Biochemist: How does a small protein grip a surface of aromatic rings and exposed backbone? It has to cover the greasy parts without leaving polar groups unpaired.

Structural biologist: That is the problem posed by this site on a bacterial TIGR03943 family putative permease subunit. Every structure and binding effect here is a prediction, since none of these binders has been made or assayed.

Biochemist: The target sequence is: KKSQYLKPDTSSYFSKSAYEKEMRTAADKYLSQDSIQITNENYMEVMEAIYDYPDEFEGKTIQFTGFVYNDPSHANSQFLFRFGIIHCIADSGVYGLLTKGNTRQYENNTWITAKGKLVNHYHKELKQNLPTLEIDSFTKVDKPENPYVYRAF

The starting 68-residue minibinder is: MEELIAAPPYEDEWRGERVIVSPRVIREGKRAFLESRLEYPDGRIEYLRRPGSESNPNVRILYQLVSQ

This is the structural model for those sequences.
């Protein structure tokens, strides 16, 4: 088995200042909304904004679809994810939020649509405050025809 | 090695060749990686792996947790 490390190619076009302005502009778009509807098209942009500005997003109502990942080793580490692609294979990964709610009733990789409020919770194992979706309601859904989400330029 | 998350395979282009890509998040001891298995048209298999410390914040949080 041969392994190679892939790196994102973000350096050729953007300065750090231009990147930060783009991120701020995206975040401001969603911060103007009390309830944020996450679609396949804006998924990665919204998730990036939440992680860049978690205090500003606290209290927002969020609804999104993803698959459950309940960490078997850590009882308070439950996630709702999608697999995303930024530019190419090199930038793929999981994108989503920590959750609080009864998602442990589902096996990992079960797809749900969850609605709830973003709250920053202290995560004891990671020793930091992290944005977490406090789930108000959820519904089991079929896996999407295209399970991936994309972030273009 | 433990597979934590597996994504459905998809077709893409890598270095001018069509490949089938099968990404997954794996754990080796206290380290987590994003690993993509690339299958070339002639049957060659290549694995591309990215350590968690270079991932976006979502993947980094999962990798930090695995490292506990």
């Amino acid at each position: 088995k041969k392994s190679q490390y892939l790196k994102p190619d973000t350096s050729s076009y953007f300065s750090k200042s231009a990147y930060e302005k783009e991120m701020r502009t995206a975040a401001d778009k969603y911060l103007s909304q009390d309830s944020i509807q996450i679609t396949n098209e804006n998924y990665m942009e919204v998730m990036e904004a939440i992680y860049d500005y978690p205090d500003e997003f606290e209290g927002k109502t969020i609804q999104f679809t993803g698959f459950v990942y309940n960490d078997p080793s850590h009882a308070n580490s439950q996630f709702l994810f999608r697999f995303g692609i930024i530019h190419c294979i090199a930038d793929s990964g999981v994108y989503g939020l920590l959750t609080k709610g009864n998602t442990r009733q589902y096996e990992n990789n079960t797809w749900i649509t969850a609605k709830g409020k973003l709250v920053n919770h202290y995560h004891k194992e990671l020793k930091q405050n992290l944005p977490t979706l406090e789930i108000d309601s959820f519904t089991k859904v079929d896996k999407p025809e295209n399970p991936y989400v994309y972030r273009a330029f | 090695m433990e597979e934590l998350i597996a994504a459905p395979p998809y077709e893409d282009e890598w270095r001018g060749e069509r490949v089938i890509v099968s990404p997954r998040v794996i754990r080796e001891g206290k380290r987590a990686f994003l690993e993509s298995r690339l299958e070339y048209p002639d049957g060659r298999i290549e694995y591309l792996r990215r350590p968690g410390s270079e991932s976006n914040p979502n993947v980094r949080i999962l990798y930090q947790l695995v490292s506990q």

Each round mutates the reference, the best design so far. What do A7K and L65F do?

Structural biologist: Binder Ala7 rests on target Phe83 and Tyr148, and Leu65 on target Asp71, His74, Ser77, Phe79 and Leu126. The pair is computed to be strongly unfavorable. No reliable pose emerges; either larger side chain could crowd the interface.

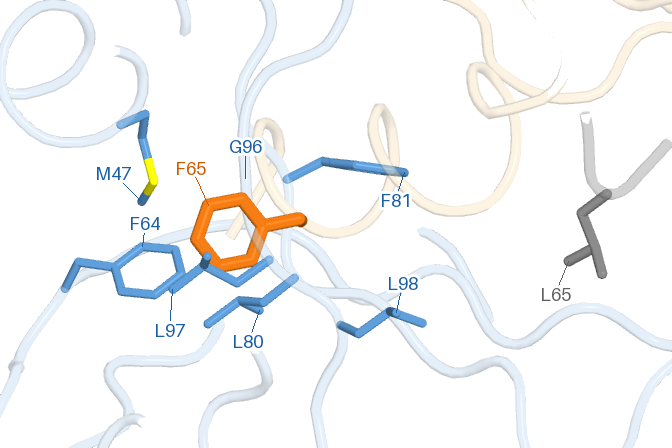
L65F overlaid on the reference pose near target Leu80, Phe81 and Leu97, with the old side chain gray, the new orange and target residues blue. The close-ups each come from a single predicted structure, whose polar contacts are dashed; some don't hold up in repeat predictions, and the text doesn't count them.

Biochemist: And I5Q, R50Y and V59S?

Structural biologist: Binder Ile5 contacts target Phe67, Tyr69, Phe81, Phe83 and Val94. Arg50 bonds to the target's Ala90 and Ser92 backbone and pairs with its Asp91, while Val59 grazes its Gly93 and Val94. Affinity is expected to fall sharply. The placement becomes uncertain. Lost hydrophobic burial or lost charge pairing could each explain it.

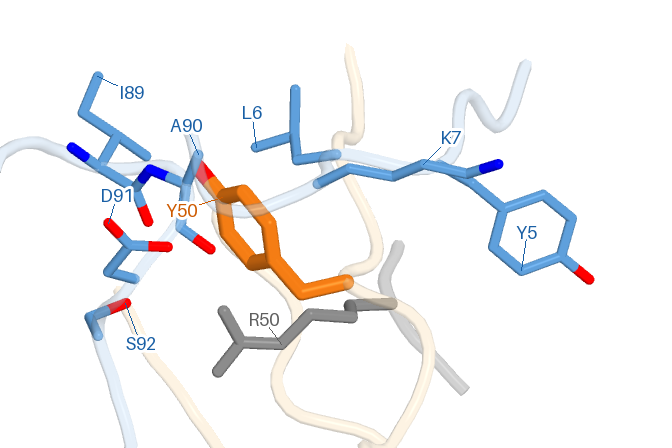
R50Y overlaid on the reference pose near target Ala90, Asp91 and Ser92.

Biochemist: What about L65Y?

Structural biologist: Replacing that helix leucine beside target Phe79 and Leu126 is computed to be unfavorable. Tyrosine hydrogen-bonds to target Asp71 and Ser77, but the binder shifts, and its Leu4 loses target Tyr69. The ring's bulk probably costs more than the bonds repay.

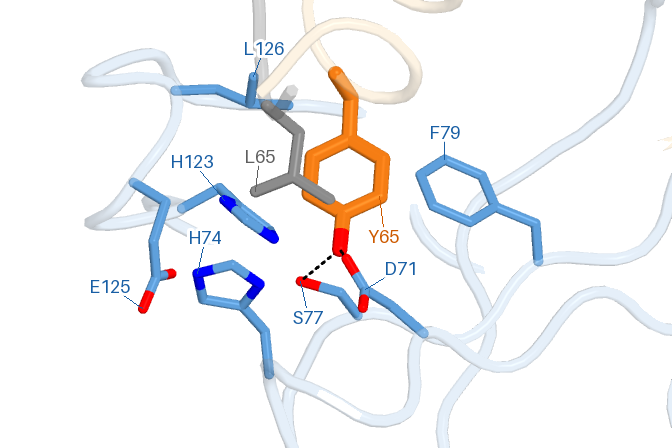
L65Y with target Asp71, Ser77, Phe79 and Leu126.

Biochemist: R24F with L62F?

Structural biologist: Binder Arg24 has no lasting contact, and Leu62 lies against target Tyr69. Together the mutations are expected to reduce affinity. No dependable pose results. Phenylalanine may be too large at 62, but the effects cannot be separated.

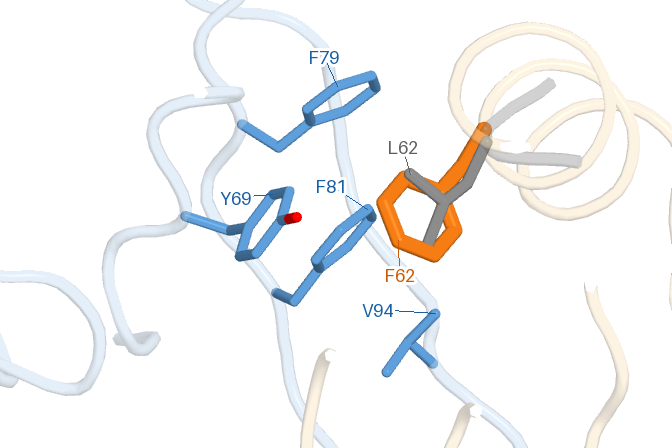
L62F with target Tyr69, Phe79 and Phe81.

Biochemist: How do S22T, P57I and Y63H fare?

Structural biologist: Of the three, only Pro57, which begins the binder's helix, steadily touches the target, at Tyr51. The combination is computed to be favorable and becomes the reference. Ile57 keeps that contact, and binder Asn58 switches its backbone partner from target Gly96 to Val94. Isoleucine may suit the aromatic ring, though no single mutation can be credited.

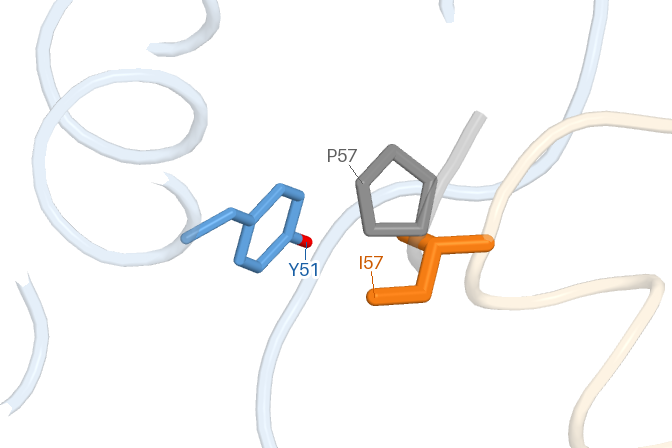
P57I with target Tyr51.

Biochemist: And S55V?

Structural biologist: Ser55, in the binder loop before the helix, has no regular partner. The mutation is expected to enhance affinity and is carried forward. Valine only brushes target Ser92 and Gly93, but binder Asn58 regains target Tyr95 and Gly96. A branched residue perhaps steadies the loop.

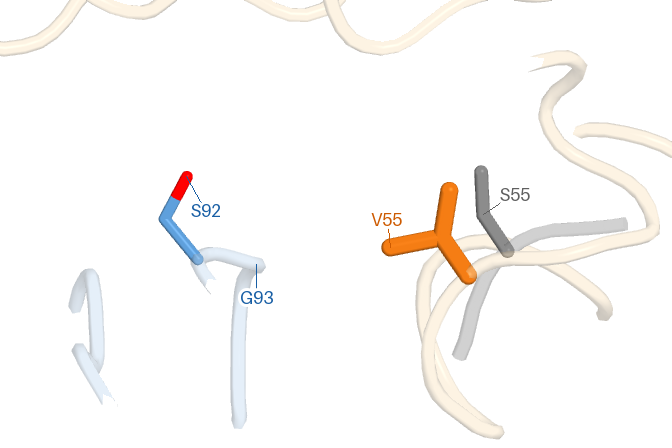
S55V with target Ser92 and Gly93.

Biochemist: What happens with V21G?

Structural biologist: Binder Val21 sits on Ile89, in a target loop. The change is computed to be roughly neutral, so the reference stands. Glycine hardly reaches Ile89 and binder Trp14 leaves it, but binder Tyr10 picks it up, possibly compensating.

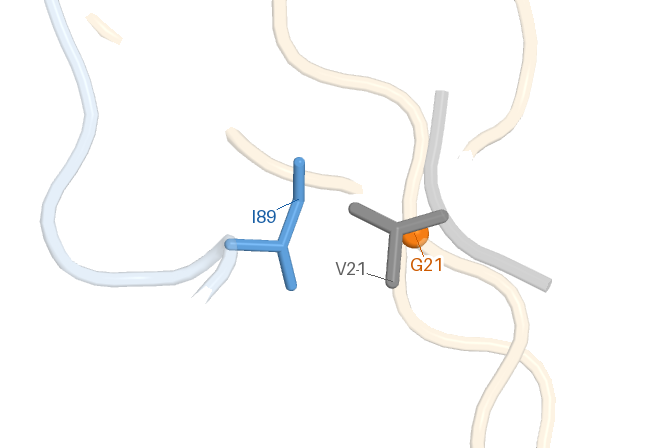
V21G with target Ile89.

Biochemist: L62V?

Structural biologist: Binder Leu62 now nestles among target Tyr69, Phe79 and Phe81. Shortening it is expected to reduce affinity greatly. Valine merely skims target Tyr95 in a shifted pose, and binder Ile5 loses target Phe81 and Val94. Leucine's length and shape seem matched to this cluster.

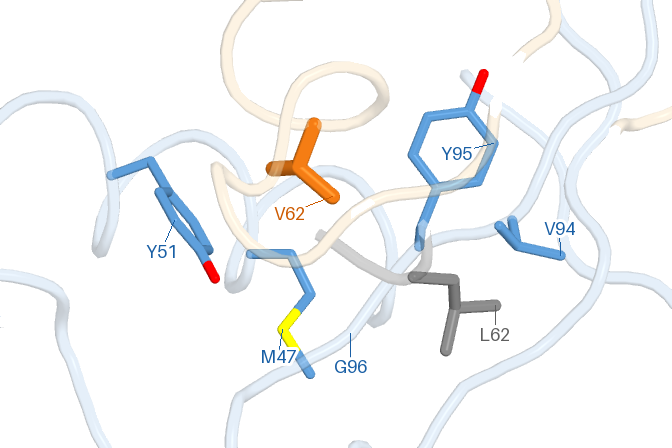
L62V with the reference overlaid, near target Tyr51, Val94 and Tyr95.

Biochemist: What of R15W and L48F?

Structural biologist: Binder Arg15 makes no consistent contact, and Leu48 just reaches target Ile89. Predicted affinity is essentially unchanged, and neither is kept. Neither ring finds a steady partner, so they probably bury little target surface.

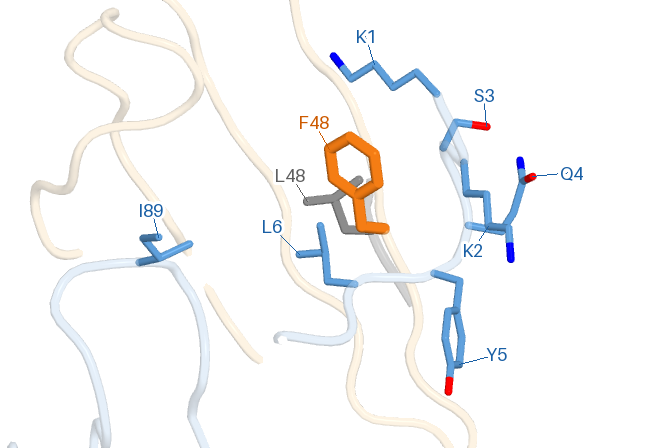
L48F with target Ile89 and the target's N-terminal residues.

Biochemist: And S36N?

Structural biologist: Ser36, on a binder strand, lightly touches target Ile89 and Ser92. The mutation is computed to be highly unfavorable. Asparagine keeps those faint contacts, yet the binder shifts, and its Leu4 and Ile5 lose hydrophobic partners. The local contacts do not explain this.

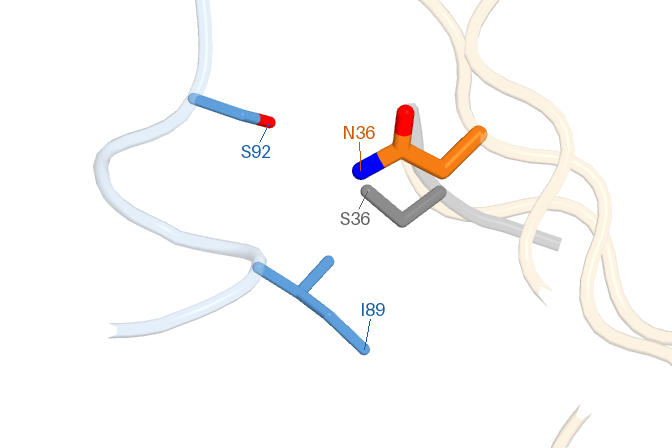
S36N with target Ile89 and Ser92.

Biochemist: V59H together with L65K?

Structural biologist: Binder Val59 grazes target Gly93 and Val94, while Leu65 covers target His74, Phe79 and Leu126. A large loss of affinity is expected. The binder docks differently, with His59 against target Tyr51, Phe79 and Phe81 and Lys65 unpartnered. Charge may suit the leucine's patch poorly, though histidine could also drive the move.

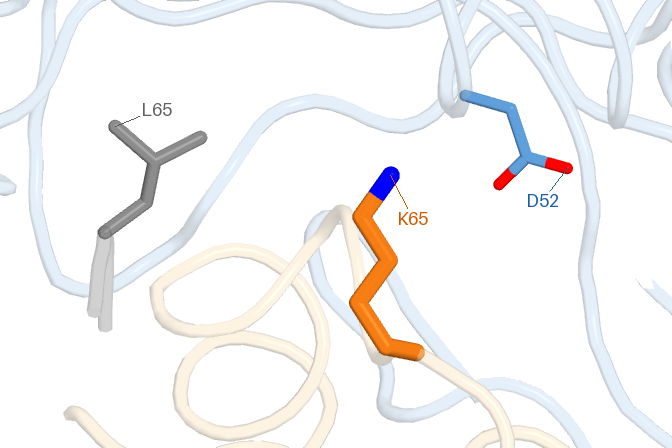
L65K with the reference overlaid, near target Asp52.

Biochemist: How about E11P and I57P?

Structural biologist: Binder Glu11 has no stable contact, and Ile57 leans on target Tyr51. This round is computed to be very unfavorable. No trustworthy pose remains. The starting design accommodates Pro57, so suspicion falls on Pro11, which removes a strand's backbone NH, but that is unproven.

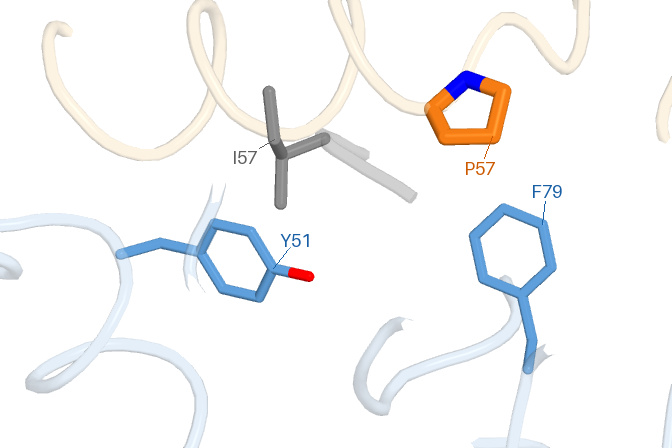
I57P overlaid on the reference pose near target Tyr51 and Phe79.

Biochemist: What does I61V do?

Structural biologist: Binder Ile61 meets target Phe79 and Leu130. Removing one carbon is expected to reduce affinity. Valine keeps Phe79 but trades Leu130 for Leu126, suggesting that isoleucine's extra reach matters.

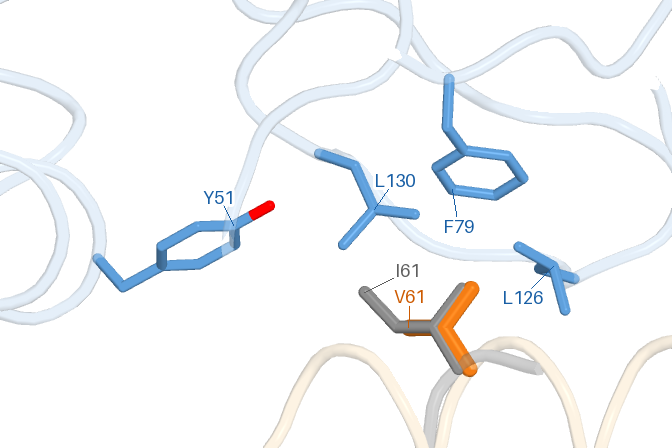
I61V with target Phe79, Leu126 and Leu130.

Biochemist: And R27H?

Structural biologist: Binder Arg27 hydrogen-bonds to target Ser73. Histidine is computed to be markedly unfavorable. It lies on target Pro72 instead, and the shifted binder's Ile5 loses target Tyr69, Phe81 and Val94. A long, flexible cation may fit this edge better than a short ring.

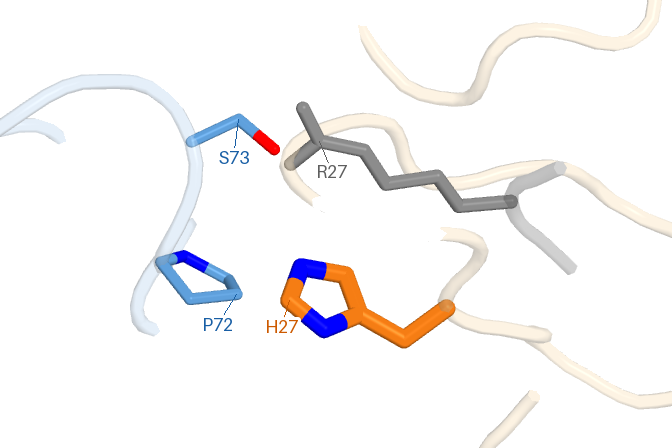
R27H with target Pro72 and Ser73.

Biochemist: What about L65F alone?

Structural biologist: Binder Leu65 still covers target His74, Phe79 and Leu126. Phenylalanine is expected to reduce affinity severely. The pose moves, leaving the ring on target Tyr13 and Phe153. Alongside the tyrosine result, this suggests that the original patch accommodates leucine better than an aromatic ring.

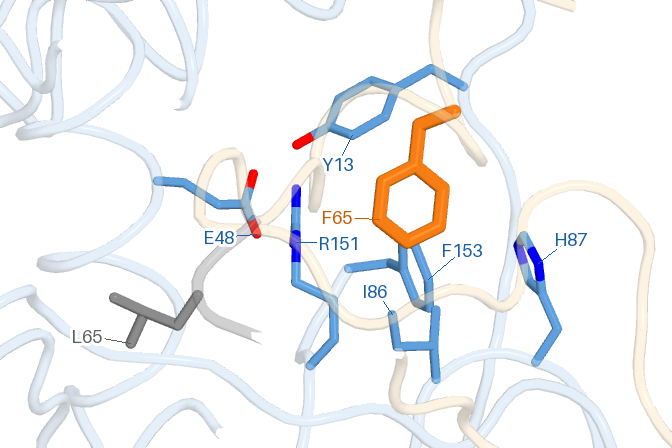
L65F with the reference overlaid, near target Tyr13 and Phe153.

Biochemist: R27K and L34W?

Structural biologist: Binder Arg27 bonds to target Ser73, and Leu34 only skims target Ser92 and Gly93. The pair is computed to be favorable and becomes the reference. Lys27 barely reaches Ser73, so that bond appears dispensable. Trp34 hydrogen-bonds to Ser92 and covers target Ser92, Gly93 and Val94. A broad ring plausibly suits the surface left open by glycine, although its contribution is not isolated.

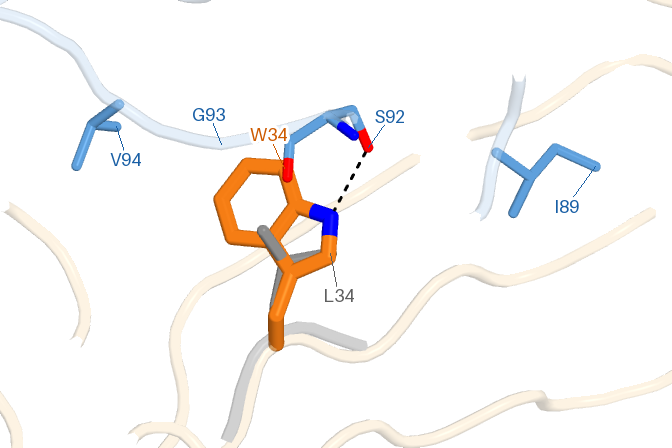
L34W with target Ser92, Gly93 and Val94.

Biochemist: And N58L?

Structural biologist: Binder Asn58 hydrogen-bonds to target Tyr51 and the Gly96 backbone, amid target Phe81, Val94 and Tyr95. A steep drop in affinity is expected. Leucine touches the same residues but cannot form either bond, probably leaving polar groups buried and unpaired.

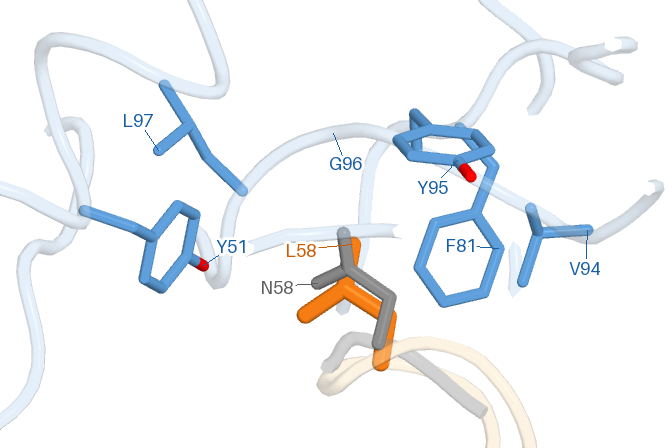
N58L with target Tyr51, Phe81, Val94, Tyr95 and Gly96.

Biochemist: Which design is best overall?

Structural biologist: The one carrying S22T, R27K, L34W, S55V, P57I and Y63H. It is computed to be far more favorable than the start, with a confidently modelled interface.

Its sequence is: MEELIAAPPYEDEWRGERVIVTPRVIKEGKRAFWESRLEYPDGRIEYLRRPGSEVNINVRILHQLVSQ

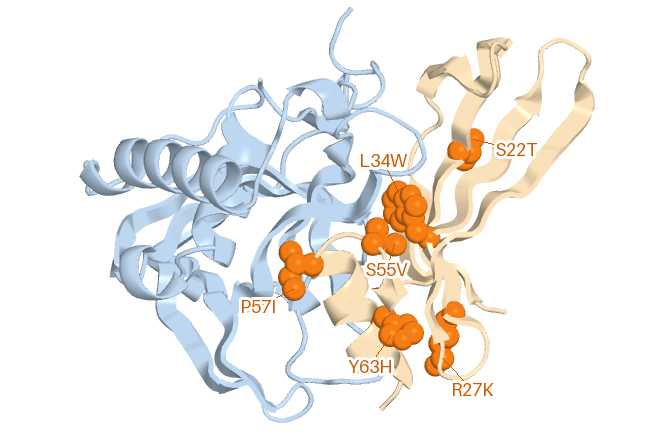
The final complex, with the target pale blue, the binder pale orange and side chains that differ from the start as orange spheres.

Biochemist: So what does this target want?

Structural biologist: The predictions favor closely fitted aliphatic side chains: binder Ile61, Leu62 and Leu65 around target Phe79, with Ile5 against target Phe67, Tyr69, Phe81 and Phe83. Within that greasy surface, they favor binder Asn58 to satisfy target Tyr51 and Gly96. Binder Pro8 and Arg50 also bond to target backbone, at Tyr148 and Ala90.

At the edges, they favor valine at binder position 55 and, as parts of combinations, Ile57 on target Tyr51 and Trp34 over target Gly93, with a long cation at 27. Positions 15, 21 and 48 seem tolerant.

They disfavor shortening 61 or 62, aromatic rings at 65, histidine at 27, asparagine at 36, and leucine in place of the hydrogen-bonding amide at 58.